Scientist: The target is the ribonuclease P protein component from Candidatus Magasanikbacteria.

Target sequence: MLAREYRISADKDIKRILKLGKRQSVPECSVYMMPNSVGHTRVCVVVASGVSKRAIVRNRLKRQAREVLRAAIFDGRLNRALDVVVMIRAASATITDEQRVGFYKKLFERCHILSS

Starting nanobody, numbered sequentially along the chain: QVQLVESGGGSVQAGGSLRLSCAASGRTISDYTTAWFRQAPGKERENVAVITAFTGLTYYAESVKGRFTISRDNAKNTVYLQMNSLKPEDTAVYYCAAEEYLDLDIYGPSAYGYWGQGTQVTVSS

Structure prediction before any mutation:
Amino acid sequence: MLAREYRISADKDIKRILKLGKRQSVPECSVYMMPNSVGHTRVCVVVASGVSKRAIVRNRLKRQAREVLRAAIFDGRLNRALDVVVMIRAASATITDEQRVGFYKKLFERCHILSS
Amino acid sequence: QVQLVESGGGSVQAGGSLRLSCAASGRTISDYTTAWFRQAPGKERENVAVITAFTGLTYYAESVKGRFTISRDNAKNTVYLQMNSLKPEDTAVYYCAAEEYLDLDIYGPSAYGYWGQGTQVTVSS
């Protein structure tokens, strides 16, 4: 679980980022980003509607993305001062468990959320 | 940033095959959604095939499904287009392109910020 200071919890903040944030997308995942005034990066991971009606599946997908972000915070690789919403999309079902960590790491580096 | 160089174009009889190569330098090509486009004289550029960043999902224009295959060799930092059962209507300049910013609209040429110089493919009847 991510520490509270690294989480976006206010629904209005999430909606604003989804509306106004810069987006980069592949069929498996979209990443929305905005600069913030908090001074450190905050993240939220959501599952797009229609990916799964089962909470167990949605929660597993969220945990897997959060684990990559948590490792990056621990390693000091998380770029600072961004609000980031990670939206997991339906094609994520095609990612095998062995591919998943590499996929998120490469995506987050490509989006400049992680330092390379 | 990323530089793209196509090769493998040429003249071939209908029913023949060609393999186009798109060698990338400056960046790792598998981090980019890449595509082949083609442009016949007097026509707009049209998408032929796409391979997505990271996992490499593939998509094809209907006119080439079953005949063309897009692939990627990460060790050579190169994207390929294998073109089989070529027809005269496949005659065009073929371009390799890569997205500058990843987007779900992968079919329009405006989605792509990096382009090669193009390689001519001519298919005689």
């Amino acid at each position: 679980m991510l520490a509270r200071e690294y989480r976006i919890s206010a629904d209005k903040d999430i909606k604003r980022i989804l509306k106004l944030g810069k987006r980069q997308s592949v069929p498996e995942c979209s990443v929305y980003m905005m600069p913030n005034s908090v001074g450190h990066t905050r993240v939220c991971v959501v599952v797009a509607s229609g990916v799964s009606k089962r909470a167990i599946v949605r929660n597993r997908l969220k945990r897997q993305a959060r684990e990559v972000l948590r490792a990056a915070i621990f390693d000091g690789r998380l770029n600072r001062a961004l609000d980031v919403v990670v939206m997991i999309r339906a094609a994520s079902a095609t990612i095998t468990d062995e591919q998943r960590v590499g996929f998120y790491k490469k995506l987050f580096e490509r989006c400049h959320i992680l330092s390379s | 940033q990323v530089q793209l160089v196509e090769s493998g174009g040429g003249s071939v009889q209908a029913g023949g095959s060609l393999r186009l190569s798109c060698a990338a330098s400056g960046r790792t090509i598998s981090d980019y959604t890449t595509a082949w486009f083609r442009q016949a004289p007097g026509k707009e550029r049209e998408n032929v095939a796409v391979i997505t960043a990271f996992t490499g999902l593939t998509y094809y224009a209907e006119s080439v499904k079953g005949r063309f295959t897009i692939s990627r060799d990460n060790a050579k930092n190169t994207v390929y287009l294998q073109m089989n059962s070529l027809k005269p209507e496949d005659t065009a300049v073929y371009y390799c392109a890569a997205e500058e910013y990843l987007d779900l609209d992968i079919y329009g040429p405006s989605a792509y910020g990096y382009w090669g110089q193009g390689t001519q493919v001519t298919v005689s009847s």

Colleague: All structures and outcomes here are computed predictions, untested by experiment.

Scientist: The first step is E100Y in the binder's CDR3, where E100 hydrogen bonds through its backbone to target R110. What happens?

Colleague: Predicted binding is greatly reduced, and the nanobody has no reliable placement. The original bond needs no particular side chain, so perhaps the bulky ring fits poorly.

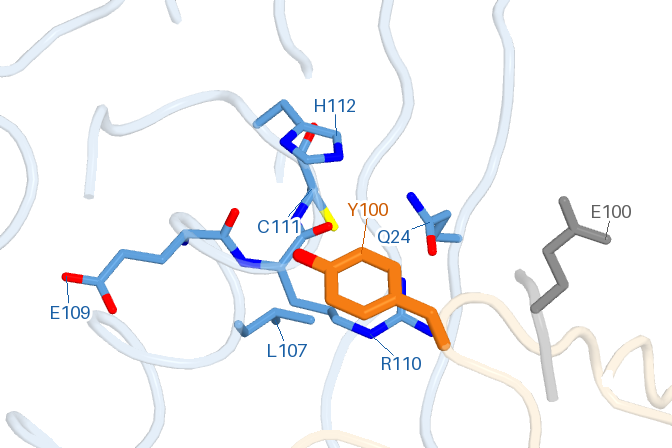
E100Y is overlaid on the earlier pose near target Q24 and R110, with the old side chain gray, the new one orange and target residues blue. These views use one predicted model apiece and draw its polar contacts as dashes; the text follows the consensus of the predictions, so the two can differ.

Scientist: What about L57V in CDR2? That leucine rests against target P27.

Colleague: Predicted binding is sharply reduced, with no dependable pose. Valine is shorter and branches nearer the backbone, so it may miss the proline.

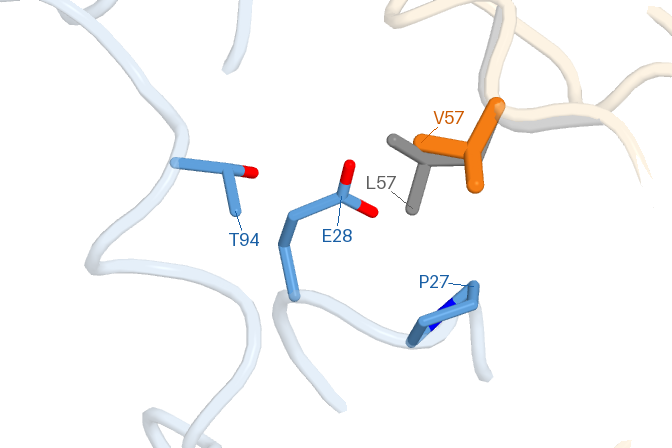
L57V is overlaid on the earlier pose beside target P27 and E28.

Scientist: And E100K, at the position whose backbone bonds to target R110?

Colleague: Predicted binding is improved, and this becomes the parent sequence. K100 keeps the bond, although binder Y101 loses its packing with target K22, and binder L104 with target P27. These contacts don't explain the gain.

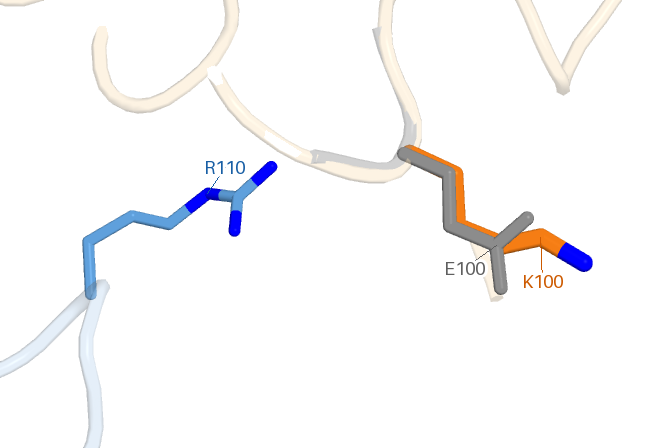
E100K is shown with target R110.

Scientist: Next is D31G+L102F+D103N. In CDR1, D31 has a backbone hydrogen bond to target R110. Binder L102 lies against target Q24, V26 and R110, and binder D103 forms a salt bridge with target R23. Both pair with the backbone of target S25.

Colleague: Predicted binding is greatly reduced, and no clear pose emerges. Phenylalanine might disturb the pairing along that target strand, but the three effects can't be separated.

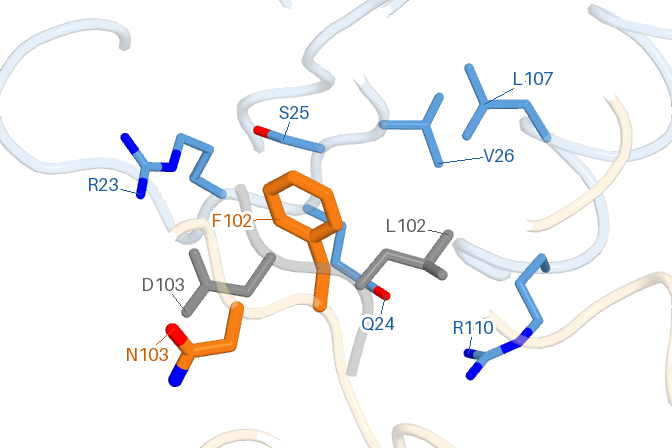
L102F+D103N is overlaid on the earlier pose along target R23 to V26.

Scientist: How does F54Y+Y101T fare? Binder F54 nestles among target V26, F103, K106, L107 and R110, while Y101 only grazes target Q24 and R110.

Colleague: It leaves predicted binding much reduced and the placement uncertain. Burying a hydroxyl in that largely nonpolar pocket could be costly, though Y101T may contribute.

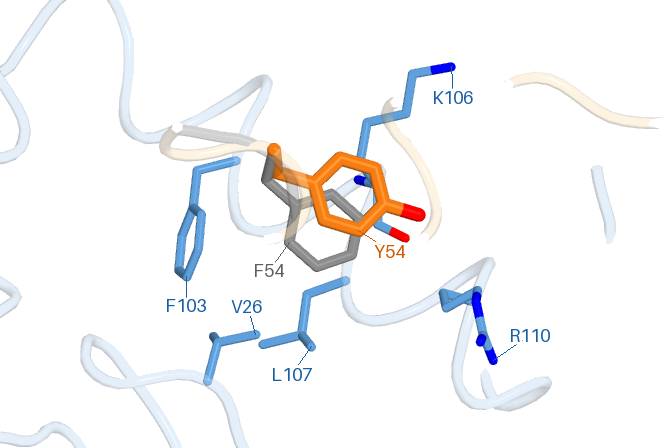
F54Y is overlaid on the earlier pose among target V26, F103 and L107.

Scientist: Then comes Y101E+D103T. Y101 brushes target Q24 and R110, and D103 has its salt bridge to target R23 and backbone bond to S25.

Colleague: Predicted binding is improved, so both join E100K in the parent sequence. E101 lightly touches target K22, Q24 and R110, and T103 only skims target S25. Binder T55 loses contact with target I95, and binder E99 its bond to target R110. Glutamate may suit the positive surroundings, but the thinner contacts offer no clear explanation, and neither mutation is tested alone.

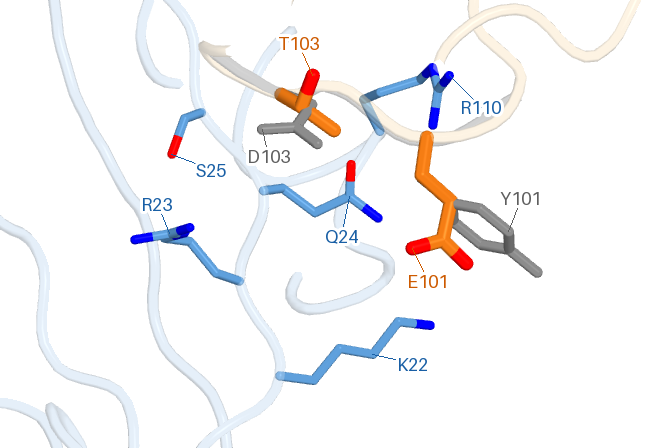
Y101E+D103T is shown with target K22, R23, S25 and R110.

Scientist: What of L57F+E101D+L102K? L57 now leans on target P27 and E28, and E101 has those light contacts. L102 makes backbone bonds to target Q24 and S25 and presses against S25 and R110.

Colleague: Predicted binding is strongly reduced, without a trustworthy pose. One possible cause among the three is lysine bringing positive charge close to target R110.

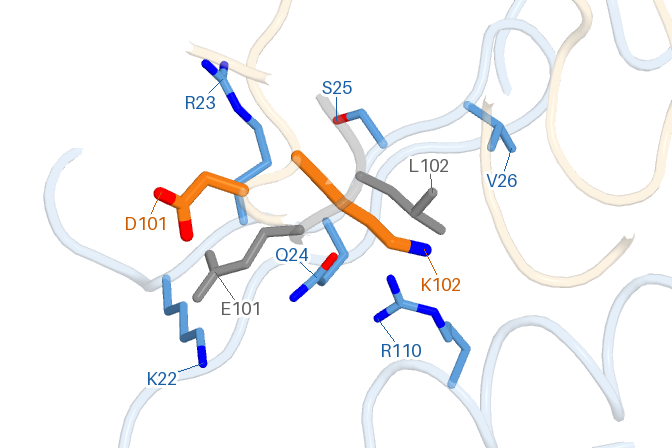
E101D+L102K is overlaid on the earlier pose near target Q24, S25 and R110.

Scientist: And F54Q+L104A? F54 fills the pocket by target F103 and L107, while L104 covers target S25, V26, P27 and R89.

Colleague: Predicted binding is greatly reduced, and no convincing complex forms. Both mutations remove hydrophobic surface, so either could be responsible.

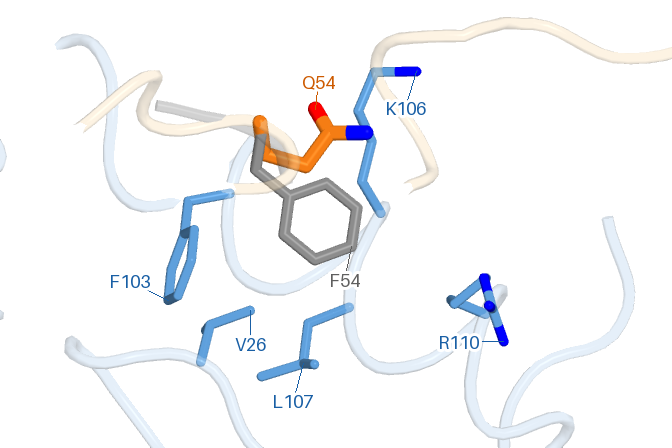
F54Q is overlaid on the earlier pose among target V26, F103 and L107.

Scientist: The next step is D31N+Y32F+L104D. Binder D31 and Y32 both contact target R110, and L104 sits over target S25 to P27 and R89.

Colleague: Here predicted binding is heavily reduced. N31 and F32 keep their predecessors' contacts, and D104 forms salt bridges with target R23 and R89. However, the pose shifts, and binder L102 loses its bond to target Q24. The new charge pairs may be a poor substitute for leucine's packing, though L104D isn't isolated.

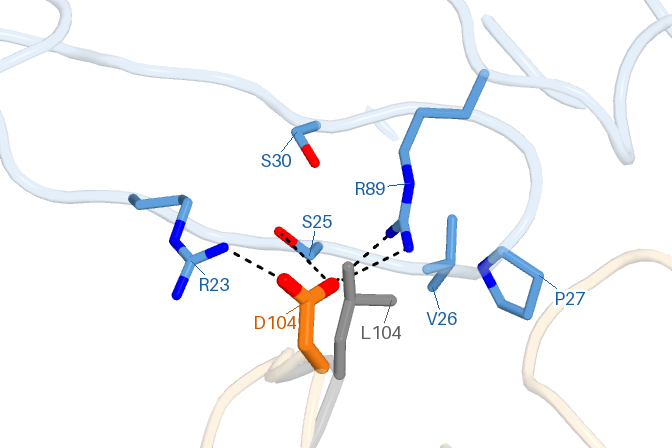
L104D is shown with target R23, P27 and R89.

Scientist: What does T52E do? That CDR2 threonine lies against target P27.

Colleague: Predicted binding is greatly reduced, with no settled pose. A long, charged side chain probably fits badly against the proline ring, and target E28 might repel it.

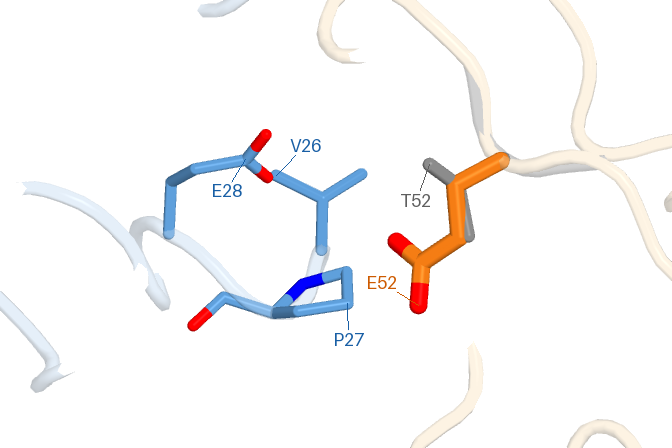
T52E is overlaid on the earlier pose beside target V26, P27 and E28.

Scientist: How about A53S+L104A? A53 hardly reaches target V26, and L104 covers target S25 to P27 and R89.

Colleague: Predicted binding is sharply reduced, and the placement is unreliable. Both steps containing L104A fare badly, which suggests the leucine matters, although each carries another mutation.

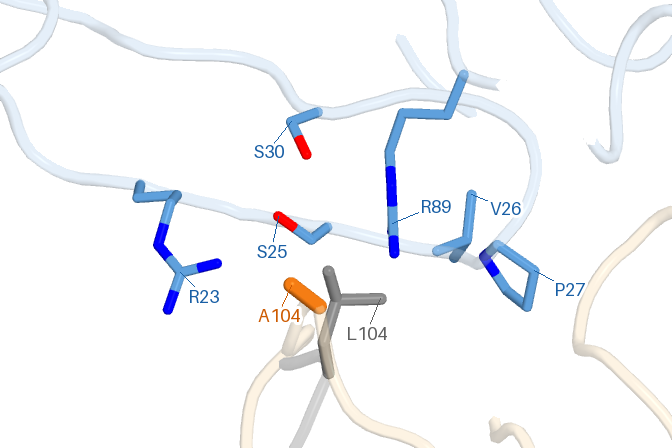
L104A is shown with target S25, V26, P27 and R89.

Scientist: And T103H, where the threonine only skims target S25?

Colleague: Predicted binding is greatly reduced. Yet H103 pairs with the backbone of target S25, and binder T55 regains contact with target I95. The contacts don't account for this result.

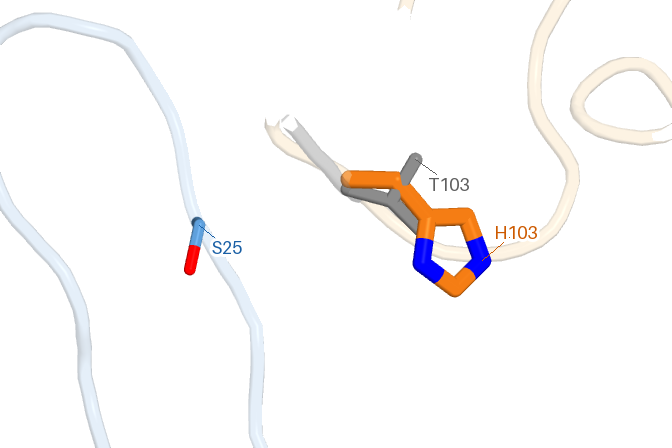
T103H is shown beside target S25.

Scientist: What about F54Y alone, where phenylalanine sits among target V26, F103, K106, L107 and R110?

Colleague: That single mutation leaves predicted binding strongly reduced, with no credible pose. Only a hydroxyl is added, so the pocket probably lacks either room or a hydrogen bond partner for it.

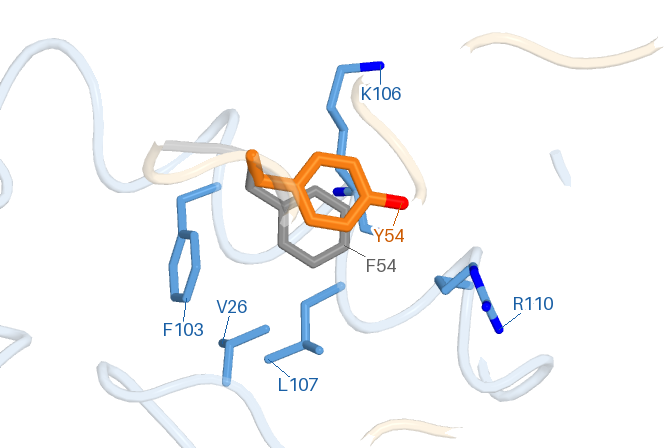
F54Y is overlaid on the earlier pose near target F103, K106 and L107.

Scientist: Next is L57A, replacing the leucine against target P27 and E28.

Colleague: Predicted binding is reduced. A57 makes no consistent target contact, though binder T55 gains packing with target F103. Alanine seems too short to reach the target loop.

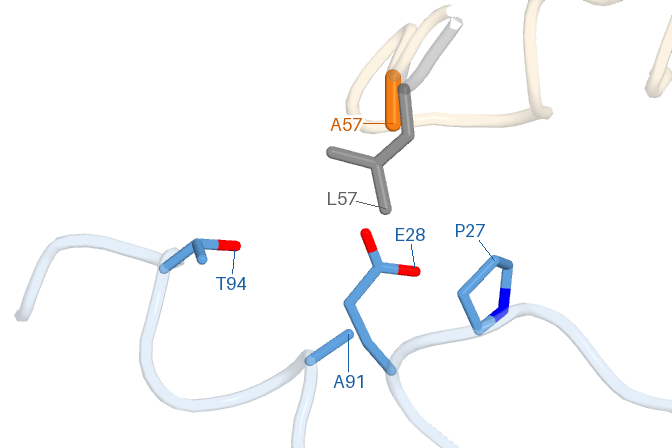
L57A is shown with target P27 and E28.

Scientist: How does L57V do in this parent sequence, where the leucine touches both target P27 and E28?

Colleague: Predicted binding is reduced, less severely than when valine enters the starting sequence. V57 just grazes target E28, binder Y59 loses contact with target P27, and binder L104 with target R89. Insufficient reach is again plausible.

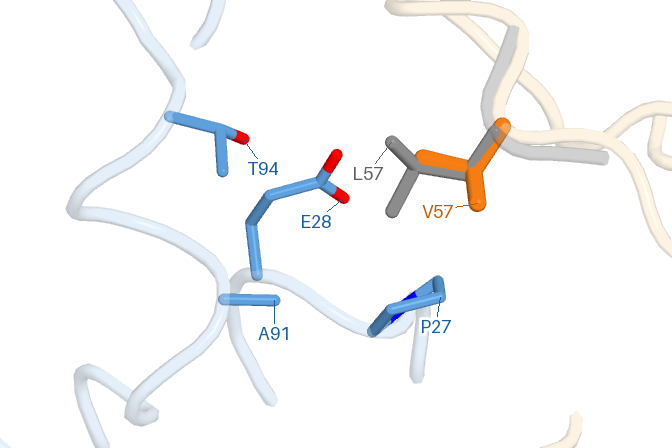
L57V is shown with target P27 and E28.

Scientist: Then T55I+L57N+E101Q. T55 hydrogen bonds to target E28, L57 rests on target P27 and E28, and E101 brushes target K22, Q24 and R110.

Colleague: Predicted binding is improved, and all three enter the parent sequence. I55 lies against target E28, I95 and F103, N57 takes over hydrogen bonding to E28, and Q101 bonds to the backbone of target R23. Binder Y59 loses contact with target P27. The combination plausibly adds hydrophobic burial while keeping a polar partner for E28, but no single mutation can take the credit.

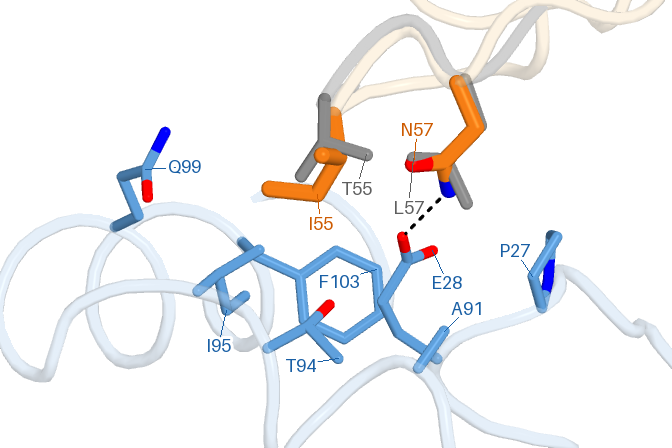
T55I+L57N is shown with target E28, I95 and F103.

Scientist: And T52S+I55F+L102S? T52 touches target P27, and I55 meets target E28, I95 and F103. L102 bonds to target Q24 and S25 while lying against Q24, V26 and R110.

Colleague: Predicted binding is greatly reduced, with no clear placement. The serines give up nonpolar surface, and phenylalanine may crowd its site, so any of them could contribute.

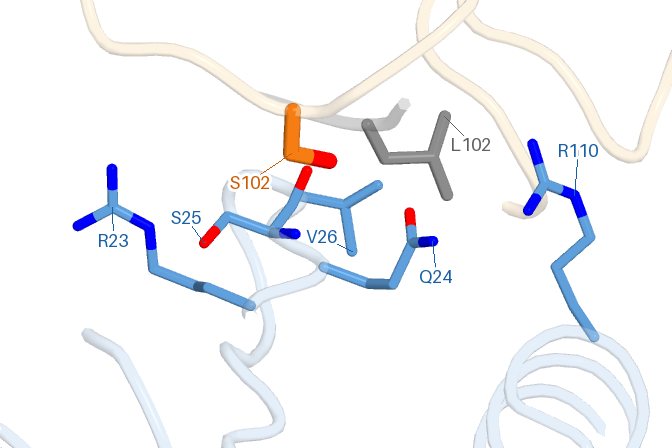
L102S is overlaid on the earlier pose near target Q24, V26 and R110.

Scientist: Which design is best overall?

Colleague: The one carrying T55I+L57N+E100K+Y101Q+D103T relative to the start. Its predicted binding is greatly improved, and its interface is modelled with confidence.

Final sequence: QVQLVESGGGSVQAGGSLRLSCAASGRTISDYTTAWFRQAPGKERENVAVITAFIGNTYYAESVKGRFTISRDNAKNTVYLQMNSLKPEDTAVYYCAAEKQLTLDIYGPSAYGYWGQGTQVTVSS

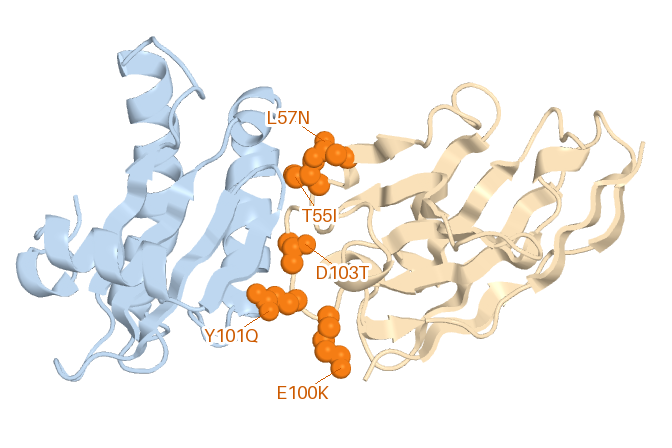
The final complex shows the target in pale blue and the binder in pale orange, with side chains that differ from the start as orange spheres.

Scientist: So what does this target want from a binder?

Colleague: The predictions favor hydrophobic packing around backbone pairing with the target strand at S25. In CDR2, that means phenylalanine at 54 for the pocket between target V26 and the helix bearing F103 and L107, and compact threonine at 52 against target P27. Isoleucine at 55 is favored in combination with asparagine at 57 and glutamine at 101, which hydrogen bond to target E28 and R23.

In CDR3, they favor leucines at 102 and 104, though that evidence comes from combined mutations, and threonine over histidine at 103. Lysine is preferred at 100, whose backbone, like that of binder D31, bonds to target R110.

They disfavor tyrosine at binder positions 54 and 100, glutamate at 52, and short nonpolar side chains at 57. Trading either of those leucines for a small or charged residue also looks unfavorable, even when new salt bridges appear.